The target is a DinB family protein from Actinomycetes.

Target sequence: MPLVEAELDRRHPDRPKFRPTTPDGFREAWDLNERLWEATVARARRLPPDRLHESVDGEWSFIQTLRHLAFATESESWVGRCILGDSSPWHPLSLPWDQMDPRPGVPHDRDARPSLDEALALRLEGMAMTRRMVGSLTDERLDSRTEPLMGPGWPDEGETFPVRECLLVVLNEEWWHRIFAERDLAALEERG

Starting minibinder sequence: MSKKLSNKELISDLFDAVAKLEAEYYENPDNEDARQLHKEVVASLTIALSNPKKVDAVIDAILASAKKYGASAKMIKKFEKVKEKLQ

In silico complex, binder last:
């Protein structure tokens, strides 16, 4: 365990910055995440728009990745539903993972092809919501649990989670999906 | 196009595949099978990091663990692609 964690940190020197322990640490991590994603999006804009719907190695396209981050992490599941208590936060363009069982209110339109600007409008709204939430984050809130979830959806009704863990999931997803997206963009740029 | 790789390159490819597993694990932390798979994969990777000559046995152990805990077909294919690059 410690050996594998050290190797991940060696391969990805910024990874420890995405595992903060304090409210200020979460604010700093979110600032860094916004800067890194802004750069990744700028890179994606230089490609032909259709390329952003292409899969590399059977993975989600760039657009599908943005739709998934909105679903899983930012304004919807972990932040909106769990931390903020929204019982039905999901935008129709959000994308759950392929094998999720159908749930009321949770979208499943895998074939939707929003433009980059449409996907970004959804994602940037969610990122702004998370920025506001971490901006007001205190030690007491960070060490608290969510209220039991209300209404059908994902995560399940009645569940509670440590707020700290919800935020660590968000940062972990933001970090890894950006790393995956950068590798995919490099491959897409090489396609003549 | 499958290129044969050195033990160090194979370990690097394994870490790339494990990054995806880690993202899937953290996305749904209540998934007990994913948690057990992650633990077994981390243990196997520890062996490969300590003894790179065992990377072929490590890849086979990871594939066995993935099948045991019902990893997605996409995830299993990632590890199978690494196996195809063995010297």
């Amino acid at each position: 365990m410690p050996l594998v964690e050290a190797e991940l940190d060696r391969r990805h020197p910024d990874r420890p910055k995405f595992r903060p322990t304090t409210p200020d640490g979460f604010r700093e991590a979110w600032d860094l995440n916004e800067r890194l994603w802004e750069a990744t999006v700028a890179r994606a804009r230089r490609l032909p728009p259709d390329r952003l719907h292409e899969s590399v190695d059977g993975e989600w396209s760039f657009i599908q990745t943005l739709r998934h981050l909105a679903f899983a992490t930012e304004s919807e599941s972990w932040v909106g539903r769990c931390i903020l208590g929204d019982s039905s936060p999901w935008h129709p363009l959000s994308l759950p993972w392929d094998q999720m069982d159908p749930r009321p209110g949770v979208p499943h339109d895998r074939d939707a092809r929003p433009s980059l600007d449409e996907a970004l409008a959804l994602r940037l709204e969610g990122m702004a919501m998370t920025r506001r939430m971490v901006g007001s984050l205190t030690d007491e809130r960070l060490d608290s649990r969510t209220e039991p979830l209300m209404g059908p959806g994902w995560p399940d009704e009645g569940e509670t989670f440590p707020v700290r863990e919800c935020l660590l999931v968000v940062l972990n997803e933001e970090w890894w999906h950006r790393i995956f997206a950068e590798r995919d963009l490099a491959a897409l740029e090489e396609r003549g | 196009m499958s290129k044969k790789l050195s033990n160090k390159e194979l370990i690097s490819d394994l870490f790339d595949a494990v990054a995806k597993l880690e993202a899937e694990y953290y996305e749904n932390p209540d998934n007990e099978d994913a948690r057990q798979l992650h633990k077994e994969v981390v243990a196997s990777l520890t062996i490969a990091l300590s003894n790179p000559k065992k990377v072929d046995a490590v890849i086979d152990a990871i594939l066995a663990s993935a099948k045991k805990y019902g990893a997605s077909a996409k995830m299993i294919k990632k590890f199978e692609k690494v196996k195809e690059k063995l010297q």

All structures and binding changes described here are computational predictions, not experimental observations.

The first mutant carries E27K, a charge reversal in helix 1 of the binder. The starting design, which serves as the current lead, cannot be placed reliably on the target, so E27 has no assignable contacts. By the model's account, E27K is a loss for binding. The mutant cannot be placed either, leaving no structural explanation, and the change is dropped.

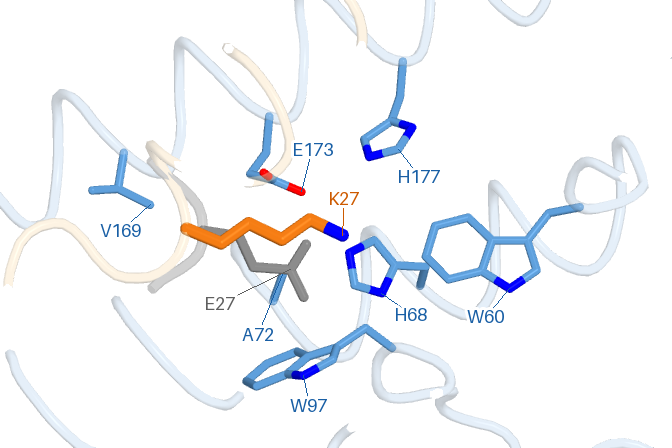
E27K, with the old side chain in gray, the new one in orange and target residues, including H68, W97 and E173, in blue. Each close-up shows one of several predicted models, with close polar atoms joined by dashes; the text goes by what most predictions agree on, which may be fewer bonds.

F15E replaces an aromatic residue in helix 1, whose partners are likewise undefined, with an acidic one. Predicted affinity for the target after F15E is reduced. The binding mode remains uncertain, so the loss cannot be traced to any contact. F15 is retained.

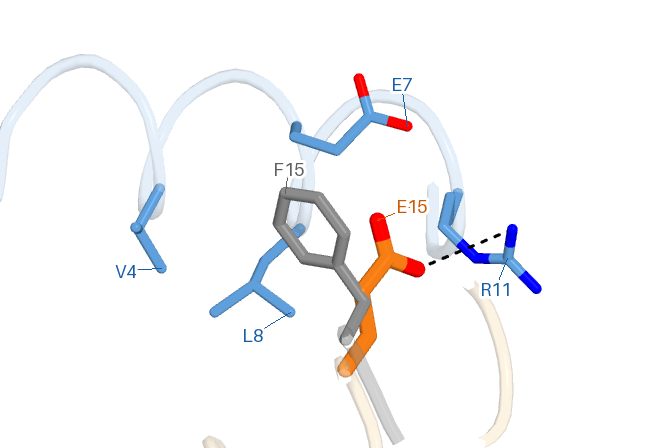
F15E, shown with target residues V4, E7, L8 and R11.

L49Y puts a larger, aromatic side chain in helix 2, where no contacts can be assigned to the leucine. Relative to the current lead, L49Y is predicted to bind worse. Again there is no dependable complex from which to infer a cause, and the starting design remains the lead.

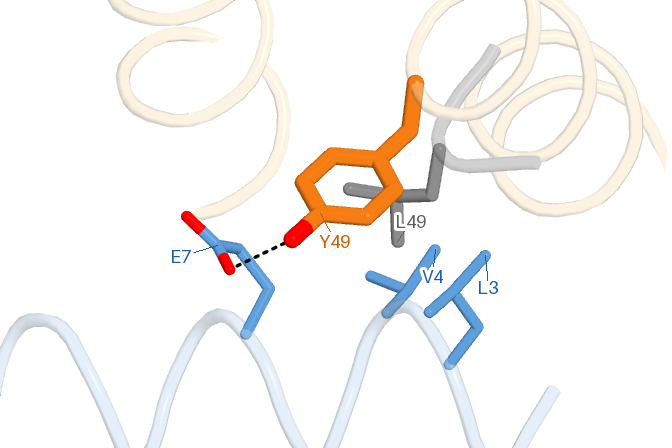
L49Y, shown with target residues L3, V4 and E7.

D30F exchanges an aspartate in the loop after helix 1, also without defined partners, for phenylalanine. Carrying D30F, the binder is predicted to bind far better than the current lead. The complex is now well defined, with F30 resting against target W78, F161 and P162. This patch of aromatic and proline rings probably suits a phenyl group much better than a carboxylate, which is costly to remove from water. The D30F mutant becomes the current lead.

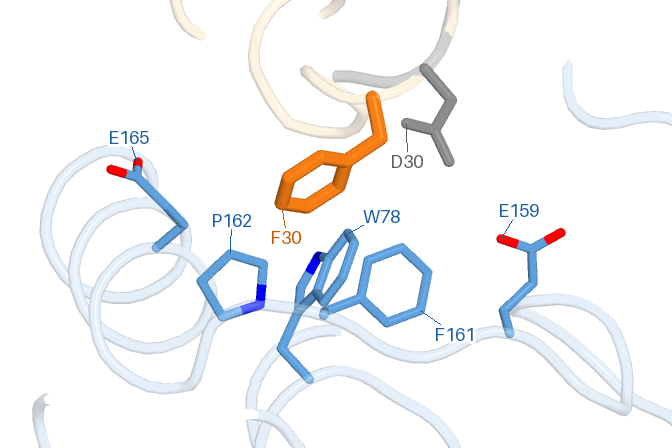
D30F, shown with target residues W78, E159, F161, P162 and E165.

L49I alters the branching of a helix 2 side chain that, in the current lead, lies against target L3, V4 and E7. As modelled, L49I is a loss for binding. The isoleucine keeps the contacts with target L3 and V4 but no longer reaches E7. Leucine branches farther from the backbone, and its shape appears to fit here in a way that hydrophobicity alone does not supply. L49 is kept.

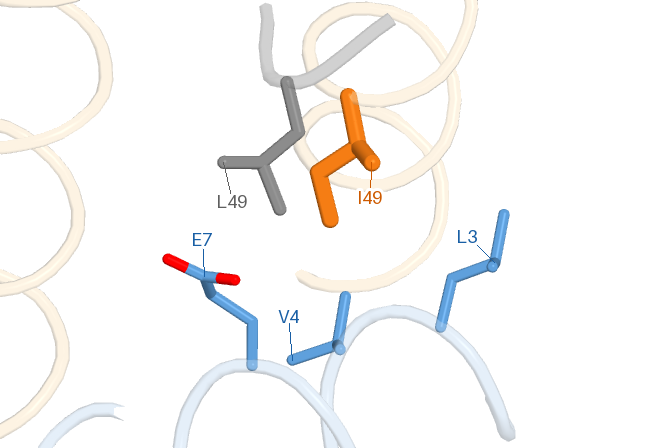
L49I, shown with target residues L3, V4 and E7.

A19S adds a hydroxyl to a helix 1 alanine that sits against target W176 and F180. Computed affinity after A19S is essentially unchanged. Serine touches the same aromatic residues, which suggests that it is small enough to fit but too short to find a polar partner. The change is not carried forward.

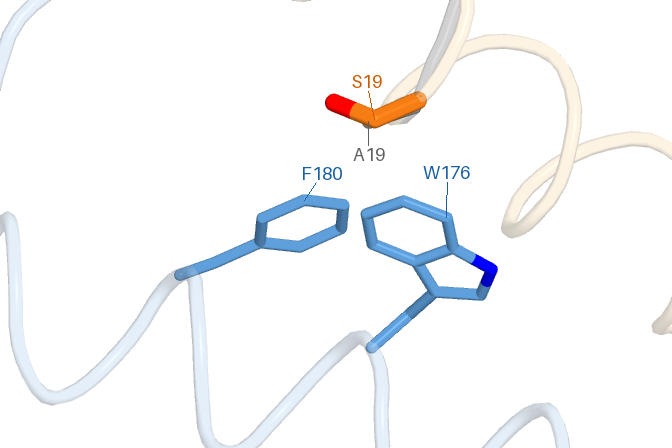
A19S, shown with target residues W176 and F180.

N28A removes the amide from a binder loop residue that contacts target W154. Relative to the current lead, N28A is expected to bind worse. The alanine makes no persistent contact with the target, although binder P29 now meets target W78. That gain apparently does not make up for losing the amide against the tryptophan ring, and N28 stays.

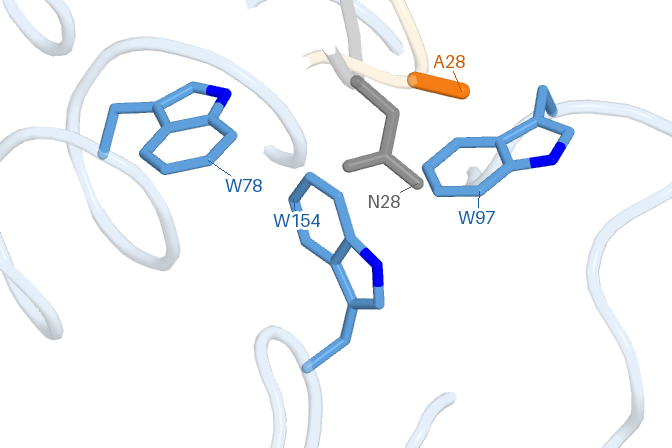
N28A, shown with target residues W78, W97 and W154.

Y26K substitutes lysine for a helix 1 tyrosine that leans on target N172. Carrying Y26K, the binder is predicted to bind much like the current lead. The lysine preserves the contact with target N172, and binder E22 gains a salt bridge to target R15. The long aliphatic part of lysine may stand in for the ring, while the added ion pair brings no evident net benefit. The lead keeps Y26.

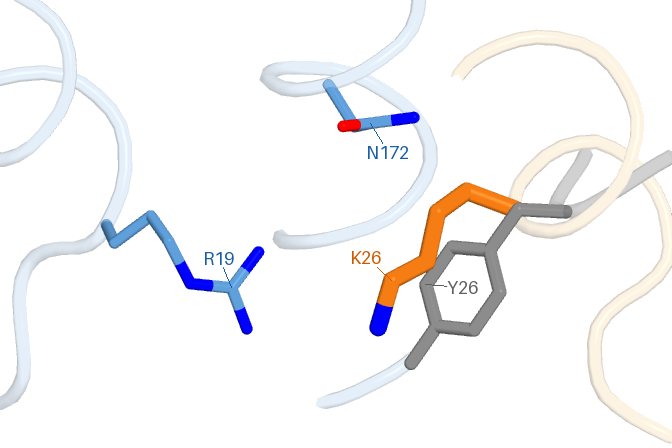
Y26K, shown with target residues R19 and N172.

F30V places a smaller hydrophobic residue at the loop position that covers target W78, F161 and P162. In the model's estimate, F30V is a loss for binding. Valine reaches only target F161. Elsewhere, binder P29 picks up target W78, and binder K20 comes close to the like-charged target R183. The patch seems to need a side chain broad enough to span it, and charge repulsion may add to the cost. F30 is retained.

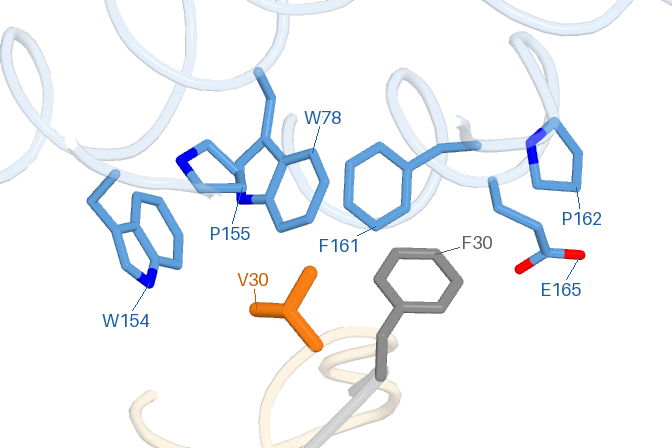
F30V, shown with target residues including W78, F161 and P162.

T46I makes a helix 2 residue larger and less polar at a point where the threonine only grazes target L3 and V4. Predicted affinity after T46I is sharply reduced. The isoleucine brushes the same residues and target M1, still without close packing. Such marginal contacts do not explain so large a loss. The change is discarded.

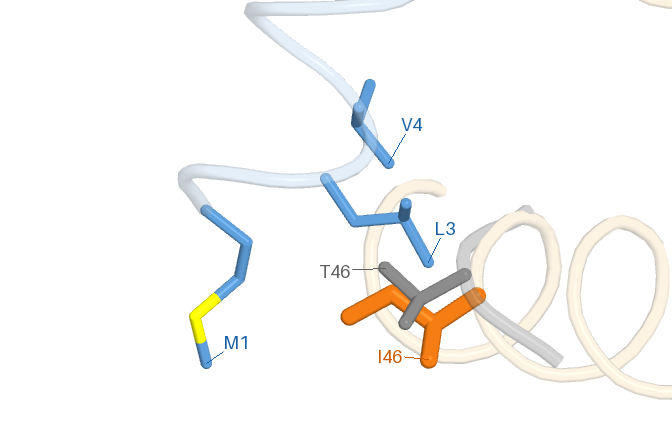
T46I, shown with target residues M1, L3 and V4.

D16Y replaces a helix 1 aspartate that forms a salt bridge with target R183. Relative to the current lead, D16Y is predicted to bind about equally well. The tyrosine lies against target F180 and R183, while binder F15 loses its contact with target R11 and binder E22 its contact with target W176. The new packing may roughly offset the lost interactions. D16 remains in the lead.

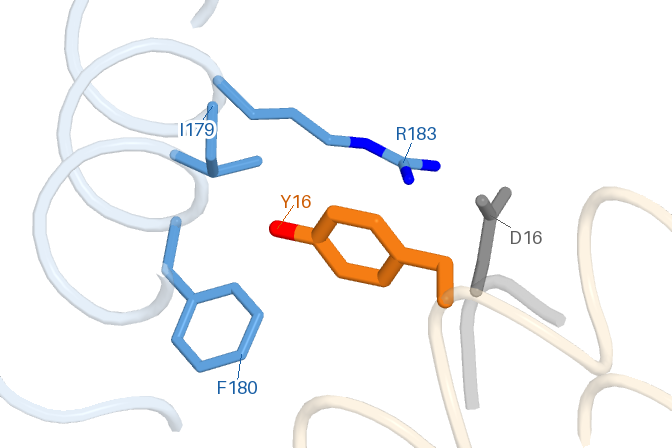
D16Y, shown with target residues I179, F180 and R183.

F15E is next made in the D30F background, where the helix 1 phenylalanine nestles among target V4, E7, L8 and R11. Carrying F15E, the binder is predicted to bind far worse than the current lead. It no longer has a well-defined position on the target. A likely reason is that glutamate gives up nonpolar packing against target V4 and L8 and would bring a negative charge near target E7. F15 is kept.

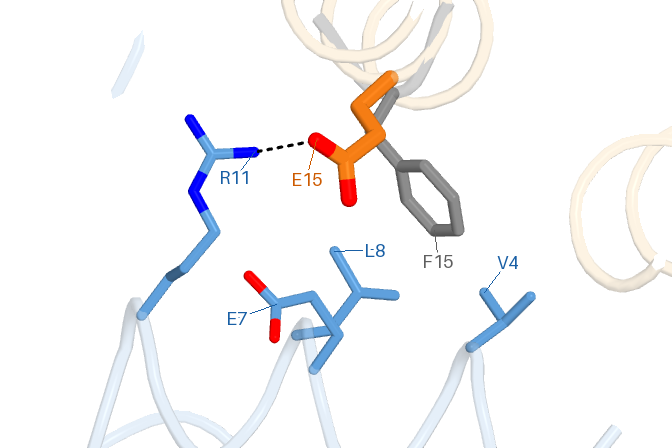
F15E in the D30F background, shown with target residues V4, E7, L8 and R11.

A19E introduces a longer, acidic side chain at the helix 1 site where alanine touches target W176 and F180. By the model's account, A19E is a large gain for binding. The glutamate forms salt bridges with target R11 and R183, hydrogen-bonds to target H12 and packs against both H12 and W176. Binder E27 also gains a contact with target H68, whereas binder S12 loses its hydrogen bond to target R11. Glutamate appears to have both the reach and the charge to engage a basic cluster that alanine and serine leave unused. D30F with A19E becomes the current lead.

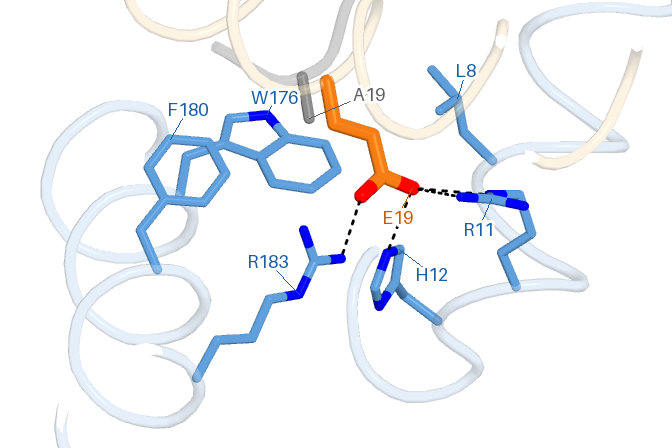
A19E, shown with target residues L8, R11, H12, W176, F180 and R183.

E19Y exchanges that glutamate, with its links to target R11, H12, W176 and R183, for a neutral aromatic residue. Modelled affinity after E19Y is greatly reduced. The tyrosine rests on target L8, W176 and F180 but makes none of the polar interactions. Binder D16 switches its salt bridge from target R11 to R183, and binder V42 and T46 settle against target M1 and L3, respectively. The added packing seems a poor substitute for charge pairing, so E19 stays.

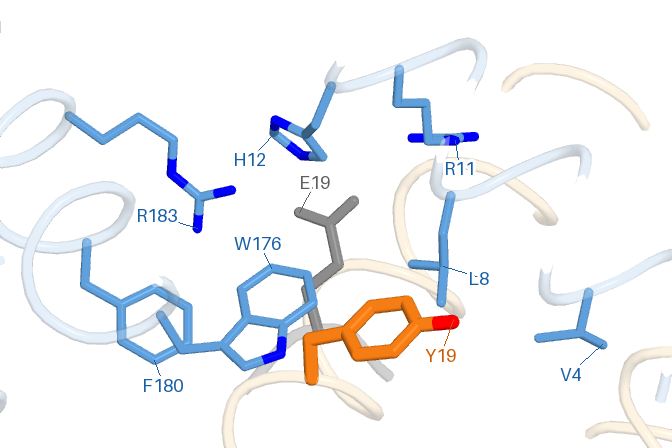
E19Y, shown with target residues including L8, R11, H12, W176, F180 and R183.

S50K places a long, basic side chain in helix 2, where the serine makes only glancing contact with target L3. Relative to the current lead, S50K is expected to bind about the same. The lysine lies more fully against target L3, while binder E27 loses its contact with target H68. The new charge finds no partner, and the position is probably peripheral. The change is not adopted.

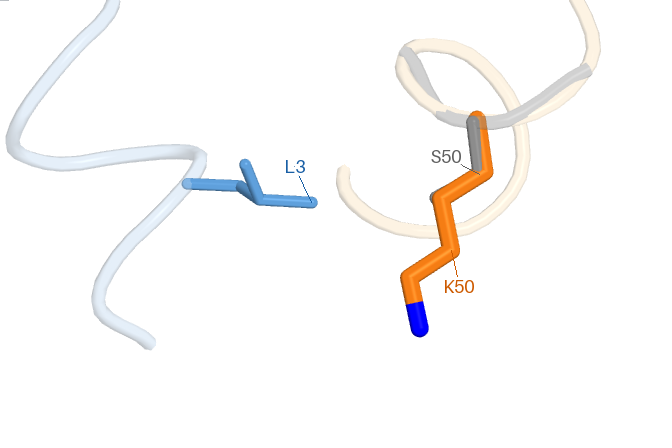
S50K, shown with target residue L3.

V18F enlarges a helix 1 valine that has no consistent contact with the target. Carrying V18F, the binder is predicted to bind better than the current lead. The phenylalanine reaches target V4 and L8, although packing is lost between binder K20 and target E59 and between binder L45 and target V4. The ring probably bridges a gap that valine cannot, extending the hydrophobic contact made by binder F15. V18F is carried forward.

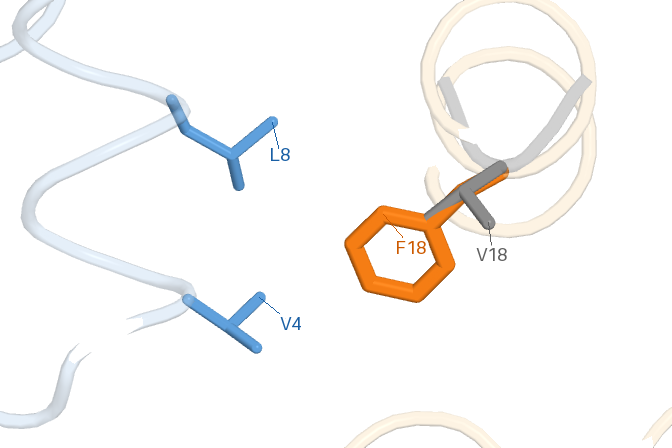
V18F, shown with target residues V4 and L8.

The best design of the series is V18F/A19E/D30F, which has a confidently modelled interface and is predicted to bind far better than the starting design.

Final sequence: MSKKLSNKELISDLFDAFEKLEAEYYENPFNEDARQLHKEVVASLTIALSNPKKVDAVIDAILASAKKYGASAKMIKKFEKVKEKLQ

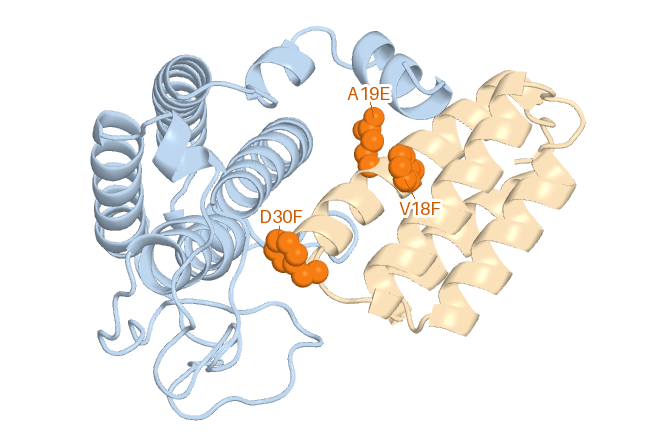
The whole final complex, with the target in pale blue, the binder in pale orange and the side chains changed by V18F/A19E/D30F as orange spheres.

The predictions favor a binder that covers this target's separate hydrophobic patches and pairs with its basic cluster. In the binder loop, position 30 does best with a broad aromatic side chain over target W78, F161 and P162, supported by N28 against target W154. In helix 1, phenylalanines at 15 and 18 cover target V4 and L8, and glutamate at 19 engages target R11, H12 and R183. In helix 2, leucine is preferred at 49, against target L3, V4 and E7, and threonine at 46. The final model also shows salt bridges from binder K20, K74 and K78 to target E59, although no mutant tests their contribution.

Binder positions 16, 26 and 50 tolerate the changes tried without predicted benefit. The predictions disfavor an acidic residue at 15 or 30, valine at 30, alanine at 28, tyrosine in place of E19 and isoleucine at 46 or 49. E27K and L49Y are also disfavored, though each was examined only in a design without a defined binding mode. Added bulk or hydrophobicity is thus not favored in itself: the predicted gains come from side chains that both reach the facing target surface and match its chemistry.